Side-chain replacements in an antibody Fv against a FlbD family protein

The target was a flagellar FlbD family protein from Clostridium.

Target sequence: MIEATRLNGEKIYLNLIQIESMESIPETKIKMMNGDYFLVKDSVDSIIYQMKALANSVLTFKDKIR

Starting Fv, numbered sequentially along each chain: VH: EVQLVESGGGLVQPGGSLRLSCAASGFTISGQFIHWVRQAPGKGLEWVARIYPDEDYTNYADSVKGRFTISADTSKNTAYLQMNSLRAEDTAVYYCARDNDDGFDFTMAYWGQGTLVTVSS VL: DIQMTQSPSSLSASVGDRVTITCRASQDIRNKLAWYQQKPGKAPKLLIYSASKLQSGVPSRFSGSGSGTDFTLTISSLQPEDFATYYCQQIRSRARTFGQGTKVEIK

Predicted starting complex, target first:
């Protein structure tokens, strides 16, 4: 799950595999595959950092199972 | 059909107040930025304010900060511009506008007809 | 706020001429620029977004180019209906500022 902060300050948690695209406008627009979108305060770079950290955790888990 | 209809313009004295309305039809203002843009007689366009109603998220031009308040009532599908401490330089046609449909840039693709505000003693 | 400066402030041209209007931003706005046309007594009409993308229903004689700080609107063959004032607008920041406008007059 990716954690982001909505424009009103509330937290939202998104499934990274459901994210279609992101754009800075200058707010970050997160477009979901179902056609919905969210505007968040988090930068695109900070969300990408979370995605990379999550992917690395998945790879580390796979290596431990082998 | 997307439509925006401004109302509430008129003559007001310096230091006075006025509230403009932007009634939307053909779309729901939820999930859209609604903008106010003004144009003084014989002058260029000046962006004034915007609101994202779902988040009550607002931004203002420096020229109006502290004097103007943009708001929205999603149950009435209407945005508002409360203008306080009006000055002669606030005399303009006030337009409301909505975003482009293509989804990546919030550019102003749909505009109302405008409403005239005159600030004069 | 990001300041937008248009050049020229006005121009006169003949039907069929190629017309070029420039817009300069006070700082880098990447491709976050729109162009609008406004005829007297009418609301503005969106022509170009994302610096170079043509809005639906806009004639192909209109084109936009540029990125960063320097942008150009081109009308490849001026038509009588293109008499209007043209505005650029930056959409990179929260304050969506306009240029001062360029008035195009048909000779």
């Amino acid at each position: 799950m990716i954690e982001a902060t909505r424009l009103n300050g509330e937290k939202i948690y998104l499934n990274l595999i459901q994210i279609e695209s992101m754009e800075s406008i200058p707010e970050t627009k997160i477009k979901m595959m179902n056609g919905d979108y969210f505007l968040v305060k988090d930068s695109v770079d900070s969300i990408i950092y979370q995605m990379k950290a999550l992917a690395n955790s998945v790879l580390t888990f796979k290596d431990k199972i082998r | 059909e997307v439509q925006l209809v401004e109302s509430g313009g008129g003559l007001v004295q310096p230091g006075g107040s006025l509230r403009l309305s932007c009634a939307a039809s053909g779309f729901t203002i939820s999930g859209q930025f609604i903008h106010w843009v003004r144009q003084a007689p014989g002058k260029g366009l000046e962006w004034v304010a915007r609101i994202y109603p779902d988040e009550d998220y607002t931004n203002y031009a420096d020229s109006v900060k502290g004097r103007f308040t943009i708001s929205a009532d999603t149950s009435k599908n209407t945005a508002y511009l409360q203008m306080n401490s009006l000055r002669a330089e606030d005399t303009a046609v006030y337009y409301c506008a909505r975003d482009n449909d293509d989804g990546f840039d919030f550019t102003m693709a749909y505009w109302g007809q405008g409403t005239l505000v005159t600030v004069s003693s | 706020d990001i300041q937008m400066t248009q050049s020229p402030s006005s121009l006169s041209a003949s039907v069929g001429d190629r017309v070029t209007i420039t817009c300069r931003a006070s700082q880098d706005i990447r491709n976050k620029l729109a162009w609008y046309q406004q005829k007297p007594g009418k609301a503005p009409k969106l022509l170009i977004y994302s610096a170079s993308k043509l809005q639906s229903g806009v004639p192909s004689r209109f084109s936009g180019s540029g990125s960063g700080t320097d942008f150009t609107l081109t009308i490849s063959s001026l038509q009588p209906e293109d008499f209007a004032t043209y505005y650029c607008q930056q959409i990179r920041s929260r304050a969506r500022t306009f240029g001062q406008g360029t008035k195009v007059e048909i000779k």

All structures and outcomes here were computed from models of the interface, not measured.

Step 1. VH R50H lowered predicted affinity relative to the starting design, which served as the reference until a variant surpassed it. The arginine had formed a salt bridge with target E27. The variant could not be placed reliably on the target, but histidine, shorter and mostly uncharged, was probably a poor partner for that carboxylate.

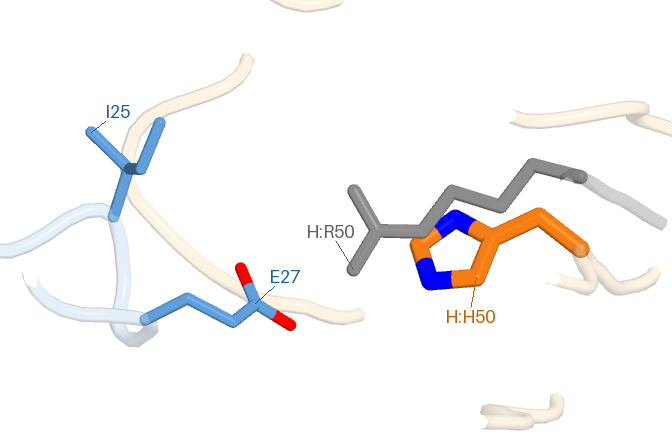
VH R50H near target I25 and E27, with the old side chain gray, the new one orange and target residues blue. Each close-up shows one of several predicted models, with close polar atoms joined by dashes; the description keeps to bonds found in a majority of the models.

Step 2. VH G31L and VH F33Y together gave lower predicted affinity. In the reference, the backbone of VH G31 hydrogen-bonded to target Y37, and VH F33 lay against target L39. Added bulk may have disturbed either contact, but the new model was too uncertain to show which.

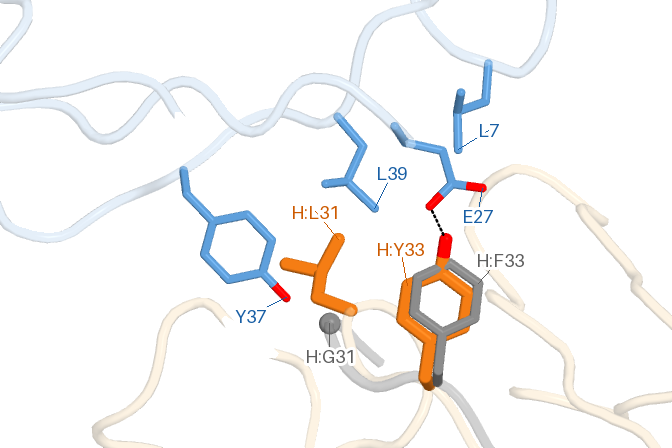
VH G31L and F33Y with target L7, E27, Y37 and L39.

Step 3. With VH E55M, VH Y57W and VL I91Y, predicted affinity was lower. VH E55 had formed a salt bridge with target R6 and hydrogen bonds with target N8. VH Y57 had rested on target L7 and E27, hydrogen-bonding to the latter, while VL I91 grazed target I25. Without a dependable new structure, the loss could not be traced to any one replacement.

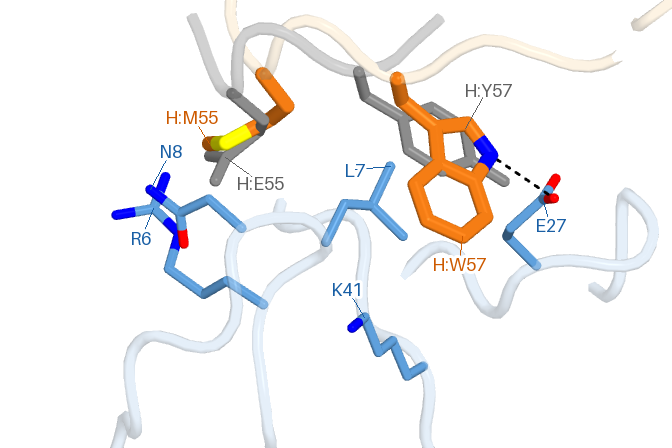
VH E55M and Y57W with target R6, L7, N8, E27 and K41.

Step 4. Pairing VH Y57S with VL I91V lowered predicted affinity. The new binding geometry was unclear. Since VL I91 had made only marginal contact, the likelier cause was the serine, which kept a hydroxyl but lacked the ring that covered target L7 and carried that hydroxyl to target E27.

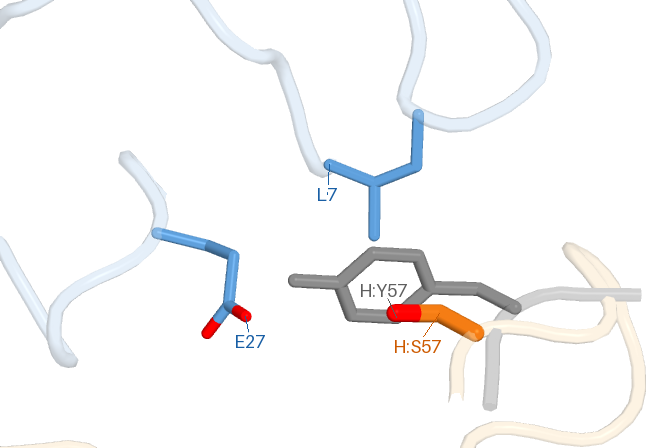
VH Y57S beside target L7 and E27.

Step 5. VH E55M and VH F104K raised predicted affinity, and this variant became the reference. Methionine still lay along target R6, L7 and N8, though without the glutamate's salt bridge and hydrogen bonds. Its flexible, nonpolar chain may have suited that loop. VH K104 gave up the phenylalanine's contact with target E23 and found no stable partner. Elsewhere, the backbone of VH D102 gained a hydrogen bond to target K29, while those from VH G31 to target Y37 and from VL R96 to target I25 disappeared. The contacts did not clearly explain the gain, and neither replacement could be credited alone.

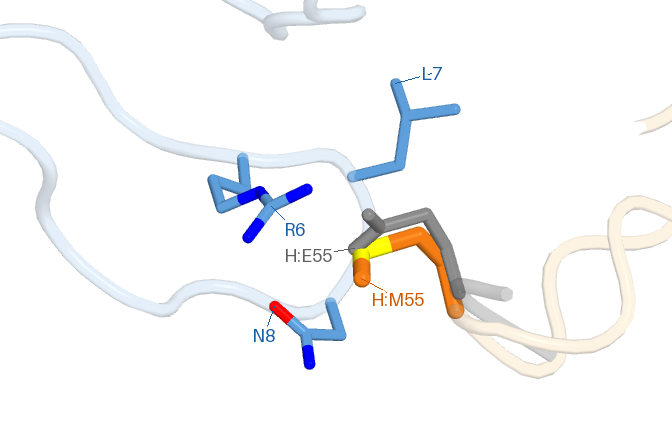
VH E55M beside target R6, L7 and N8.

Step 6. The combination of VH M55V, G103V and K104Y made predicted affinity far lower. VH M55 had lined target R6 to N8, VH G103 had skimmed target I25, K29 and Y37, and VH K104 had lacked a steady partner. Short, branched valine might have lost reach at the first site or restricted the backbone at the second, but no trustworthy arrangement emerged to check this.

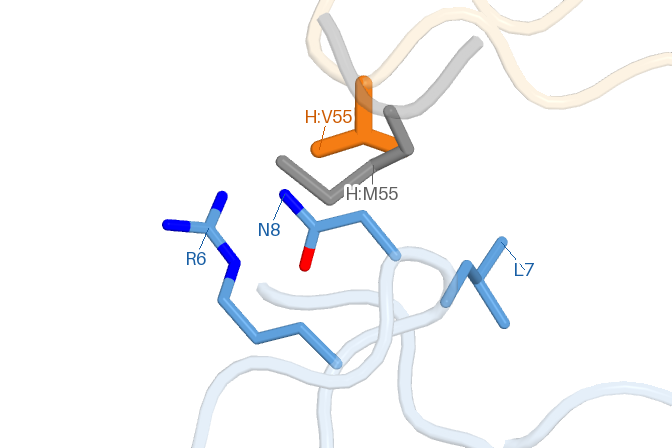
VH M55V beside target R6, L7 and N8.

Step 7. After VH M55Y and VH D102E, predicted affinity was lower. A rigid ring may have followed target R6, L7 and N8 less well than methionine, or the longer acid may have shifted the backbone that bonded to target K29. The variant's own contacts remained unresolved.

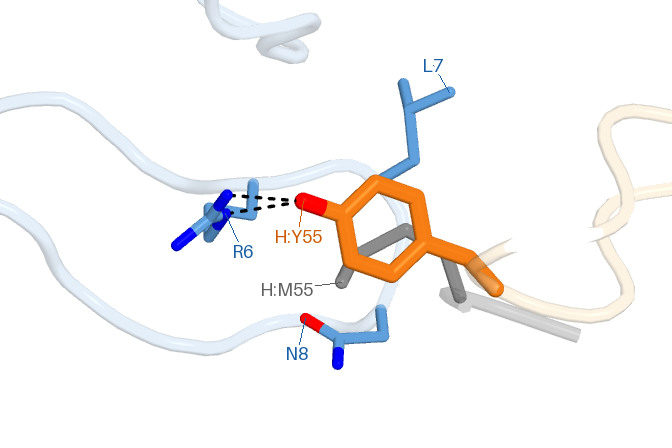
VH M55Y beside target R6, L7 and N8.

Step 8. VH Y57G alone gave far lower predicted affinity. Glycine removed both the ring that met target L7 and E27 and the hydroxyl available to bond with E27. Although the resulting complex was poorly defined, this single replacement showed how heavily the prediction depended on the tyrosine.

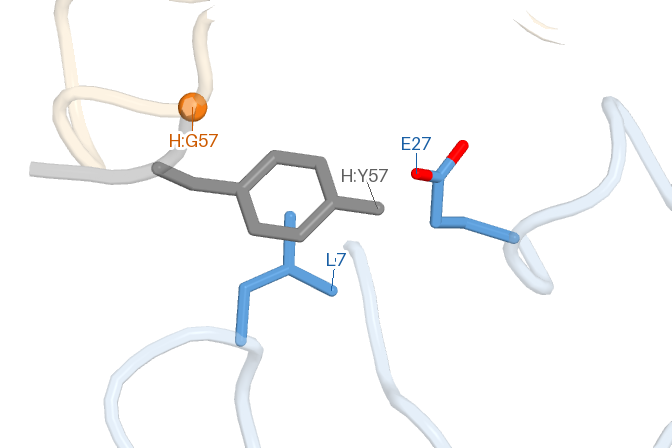
VH Y57G beside target L7 and E27.

Step 9. VH G103L left predicted affinity essentially unchanged, so the reference kept glycine. Where glycine had only brushed the target, the leucine's backbone hydrogen-bonded to target K29, and VH D102 settled against target Y37. These added contacts brought no evident net benefit.

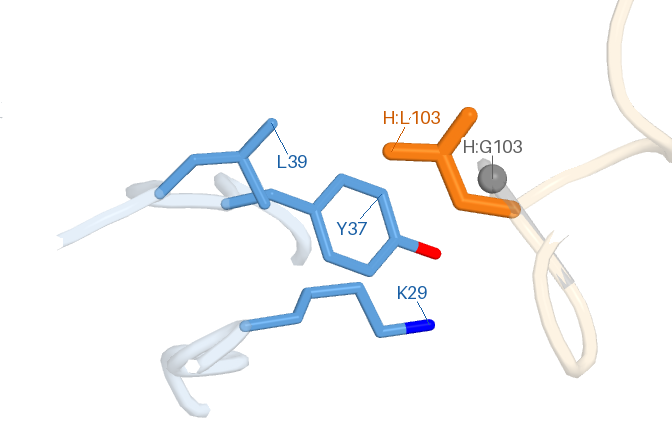
VH G103L with target K29, Y37 and L39.

Step 10. Introducing VH Y57F with VL R92L lowered predicted affinity. Phenylalanine kept the ring but could not hydrogen-bond to target E27, and VL R92 had made just a glancing contact with target P26. This suggested that the tyrosine hydroxyl mattered, although the second replacement and an unreliable model left room for doubt.

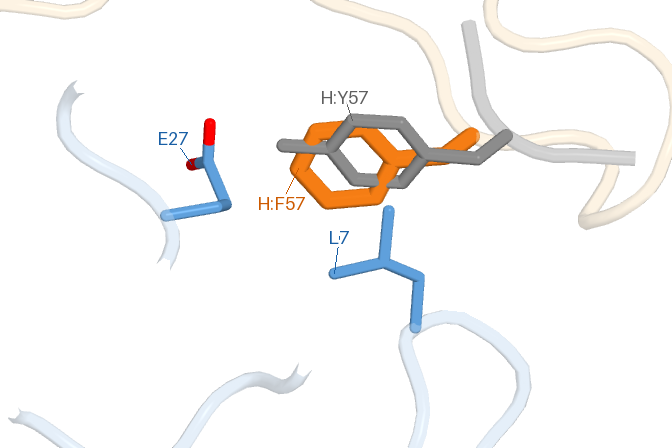
VH Y57F beside target L7 and E27.

Step 11. With VH D101P and VH F106Y, predicted affinity was higher, and both passed into the reference. VH D101 had held no lasting contact, whereas proline sat against target Y37 and L39 and made a backbone hydrogen bond to target K29. At VH 106, phenylalanine's contacts with target I25 and L39 gave way to a tyrosine that leaned on target E23 and hydrogen-bonded to it. VH D102 exchanged its backbone bond for salt bridges with target K29 and K31, and also met target Y37. Proline may have stiffened CDR-H3 in a useful shape, but its effect was not isolated.

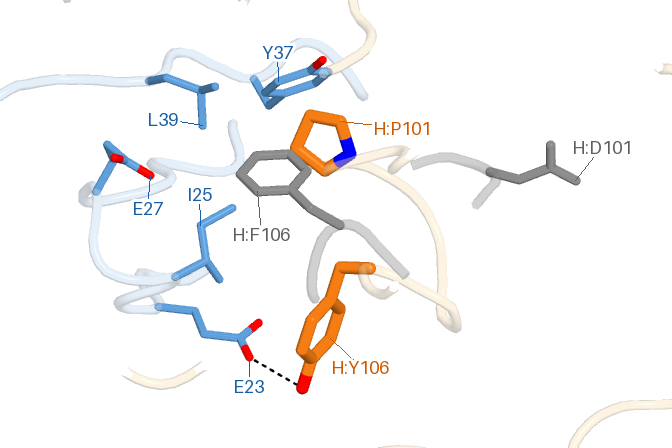
VH D101P and F106Y with target E23, I25, E27, Y37 and L39.

Step 12. VH R50D, VH Y106W and VL I91V led to lower predicted affinity. Aspartate at VH 50 lost the salt bridge to target E27, as expected for a like charge, and tryptophan lost the tyrosine's hold on target E23. VL 91 stayed at the fringe of target P26. The bridges from VH D102 to target K29 and K31 also vanished. VL R96 now paired with target E27 and met target P26, and VH F33 reached target E27, but this apparently did not compensate.

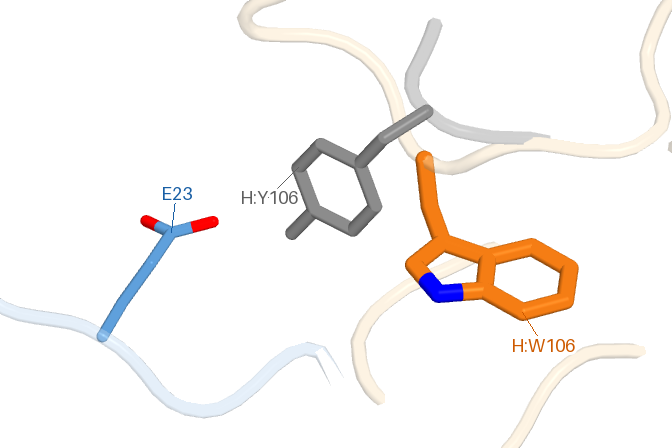
VH Y106W beside target E23.

Step 13. VH Y106Q on its own produced higher predicted affinity and was carried forward. Glutamine rested against target I25 instead of bonding to target E23. The hydrogen bond from VL R96 to the target I25 backbone, which had reappeared in the reference, was lost. A slimmer, more flexible side chain may have fitted more easily, though the contacts alone did not account for the gain.

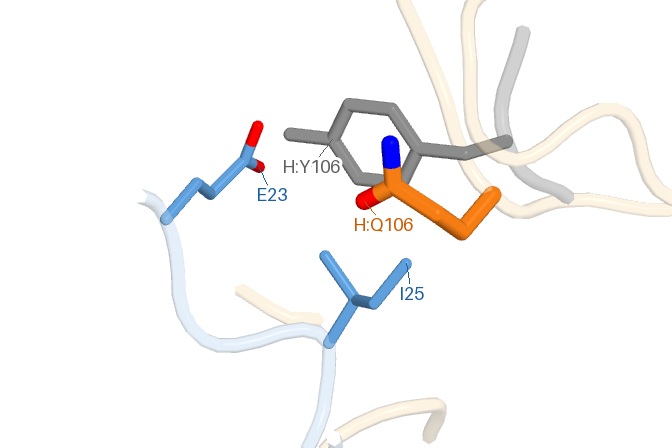
VH Y106Q beside target E23 and I25.

Step 14. Together, VH G31S, VL K53S and VL I91S raised predicted affinity and gave a new reference. VH G31 had by then regained its backbone hydrogen bond to target Y37, but serine made only faint contact there. VL 53 had no steady partner before or after, and VL S91 came lightly against target I25 and P26. The benefit may have been indirect: VH Q106 left target I25 to hydrogen-bond with target E23, and VL K32 gained a hydrogen bond to the target S24 backbone. The shares of the individual serines were unknown.

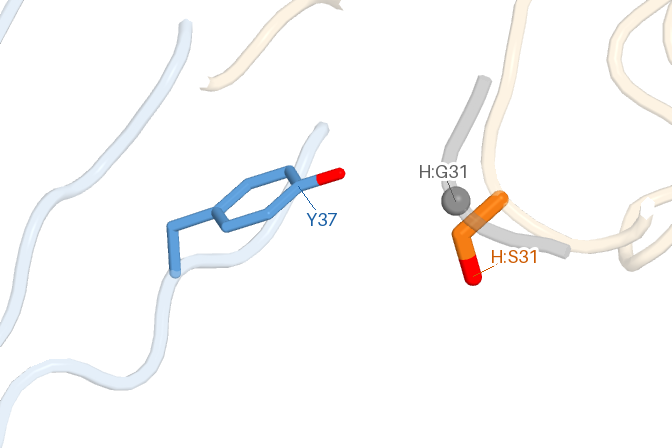
VH G31S beside target Y37.

Step 15. When VH D102K was combined with VH Q106Y, predicted affinity was lower. Lysine stayed against target Y37 and bonded to target K29 through its backbone, but forfeited the aspartate's salt bridges to target K29 and K31. Tyrosine kept a hydrogen bond to target E23 and extended to target I25 and K29, and the VH G103 backbone also bonded to that lysine. Placing a positive charge near the target's lysines probably outweighed these additions, although step 13 suggested that tyrosine carried a cost too.

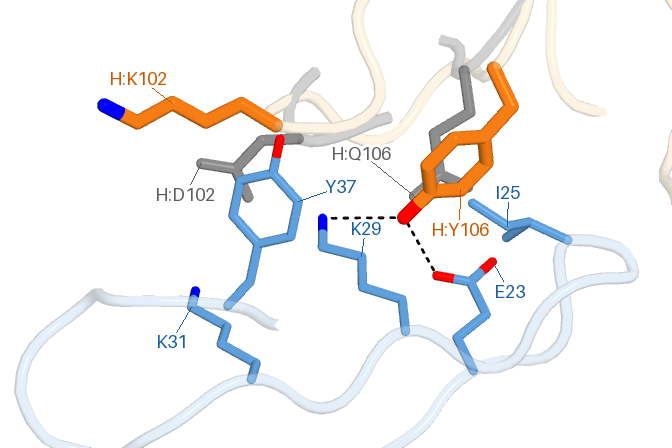
VH D102K and Q106Y with target E23, I25, K29, K31 and Y37.

Step 16. VH Y52R with VL K32T resulted in far lower predicted affinity. The tyrosine had hydrogen-bonded to target Y37 and covered target L39, whereas arginine scarcely reached either. Threonine, short and neutral, lost the lysine's salt bridge to target E23 and its bond to the target S24 backbone. VH P101 also let go of target K29, Y37 and L39, and new contacts between VH Q106 and target I25 did not make up the difference. Either replacement could have driven the loss.

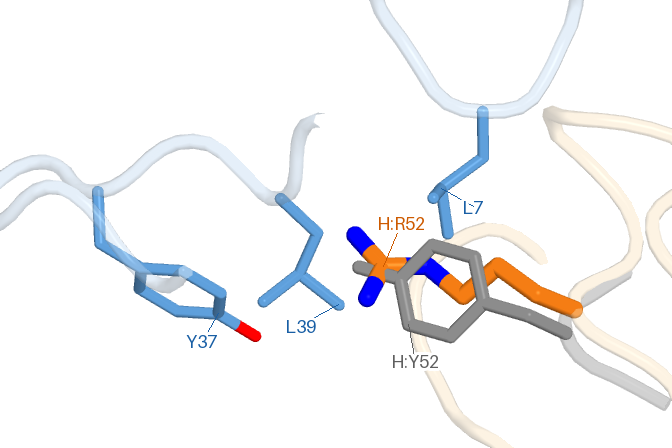
VH Y52R with target L7, Y37 and L39.

The best design overall was the reference from step 14, carrying VH G31S, E55M, D101P, F104K and F106Q with VL K53S and I91S. Its predicted affinity was far higher than that of the starting design, and its interface was modelled with moderate confidence.

Final Fv: VH: EVQLVESGGGLVQPGGSLRLSCAASGFTISSQFIHWVRQAPGKGLEWVARIYPDMDYTNYADSVKGRFTISADTSKNTAYLQMNSLRAEDTAVYYCARDNPDGKDQTMAYWGQGTLVTVSS VL: DIQMTQSPSSLSASVGDRVTITCRASQDIRNKLAWYQQKPGKAPKLLIYSASSLQSGVPSRFSGSGSGTDFTLTISSLQPEDFATYYCQQSRSRARTFGQGTKVEIK

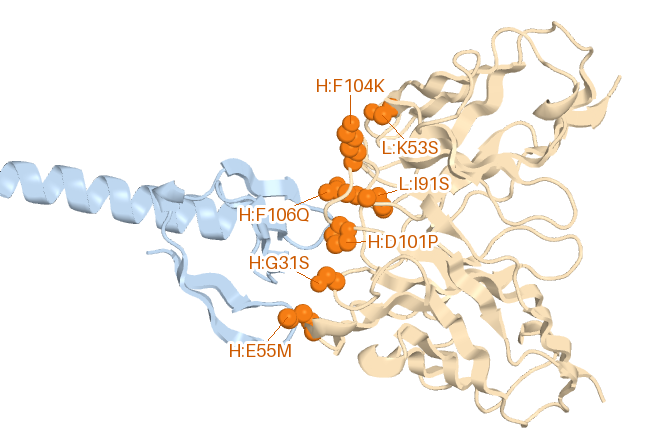
The whole final complex, with the target pale blue, the binder pale orange and side chains that differ from the start as orange spheres.

Overall, the predictions favored a binder that matched the target's charges: arginine at VH 50 for target E27, lysine at VL 32 for target E23, and aspartate at VH 102 for target K29 and K31. They also favored rings over the target strand bearing Y37 and L39, supplied by VH F33, Y52 and P101. Tyrosine at VH 57 linked target L7 and E27, and flexible methionine at VH 55 lined target R6 to N8. At VH 106, near target E23, slim, polar glutamine was preferred to tyrosine. Single replacements supported the choices at VH 50, 57 and 106, while the rest were inferred from contacts and combined changes.

The predictions argued against removing or reversing the matched charges, exchanging the tyrosines at VH 52 and 57, or putting valine or tyrosine at VH 55. They gave no reason to enlarge VH 103 or 106 merely to add contacts.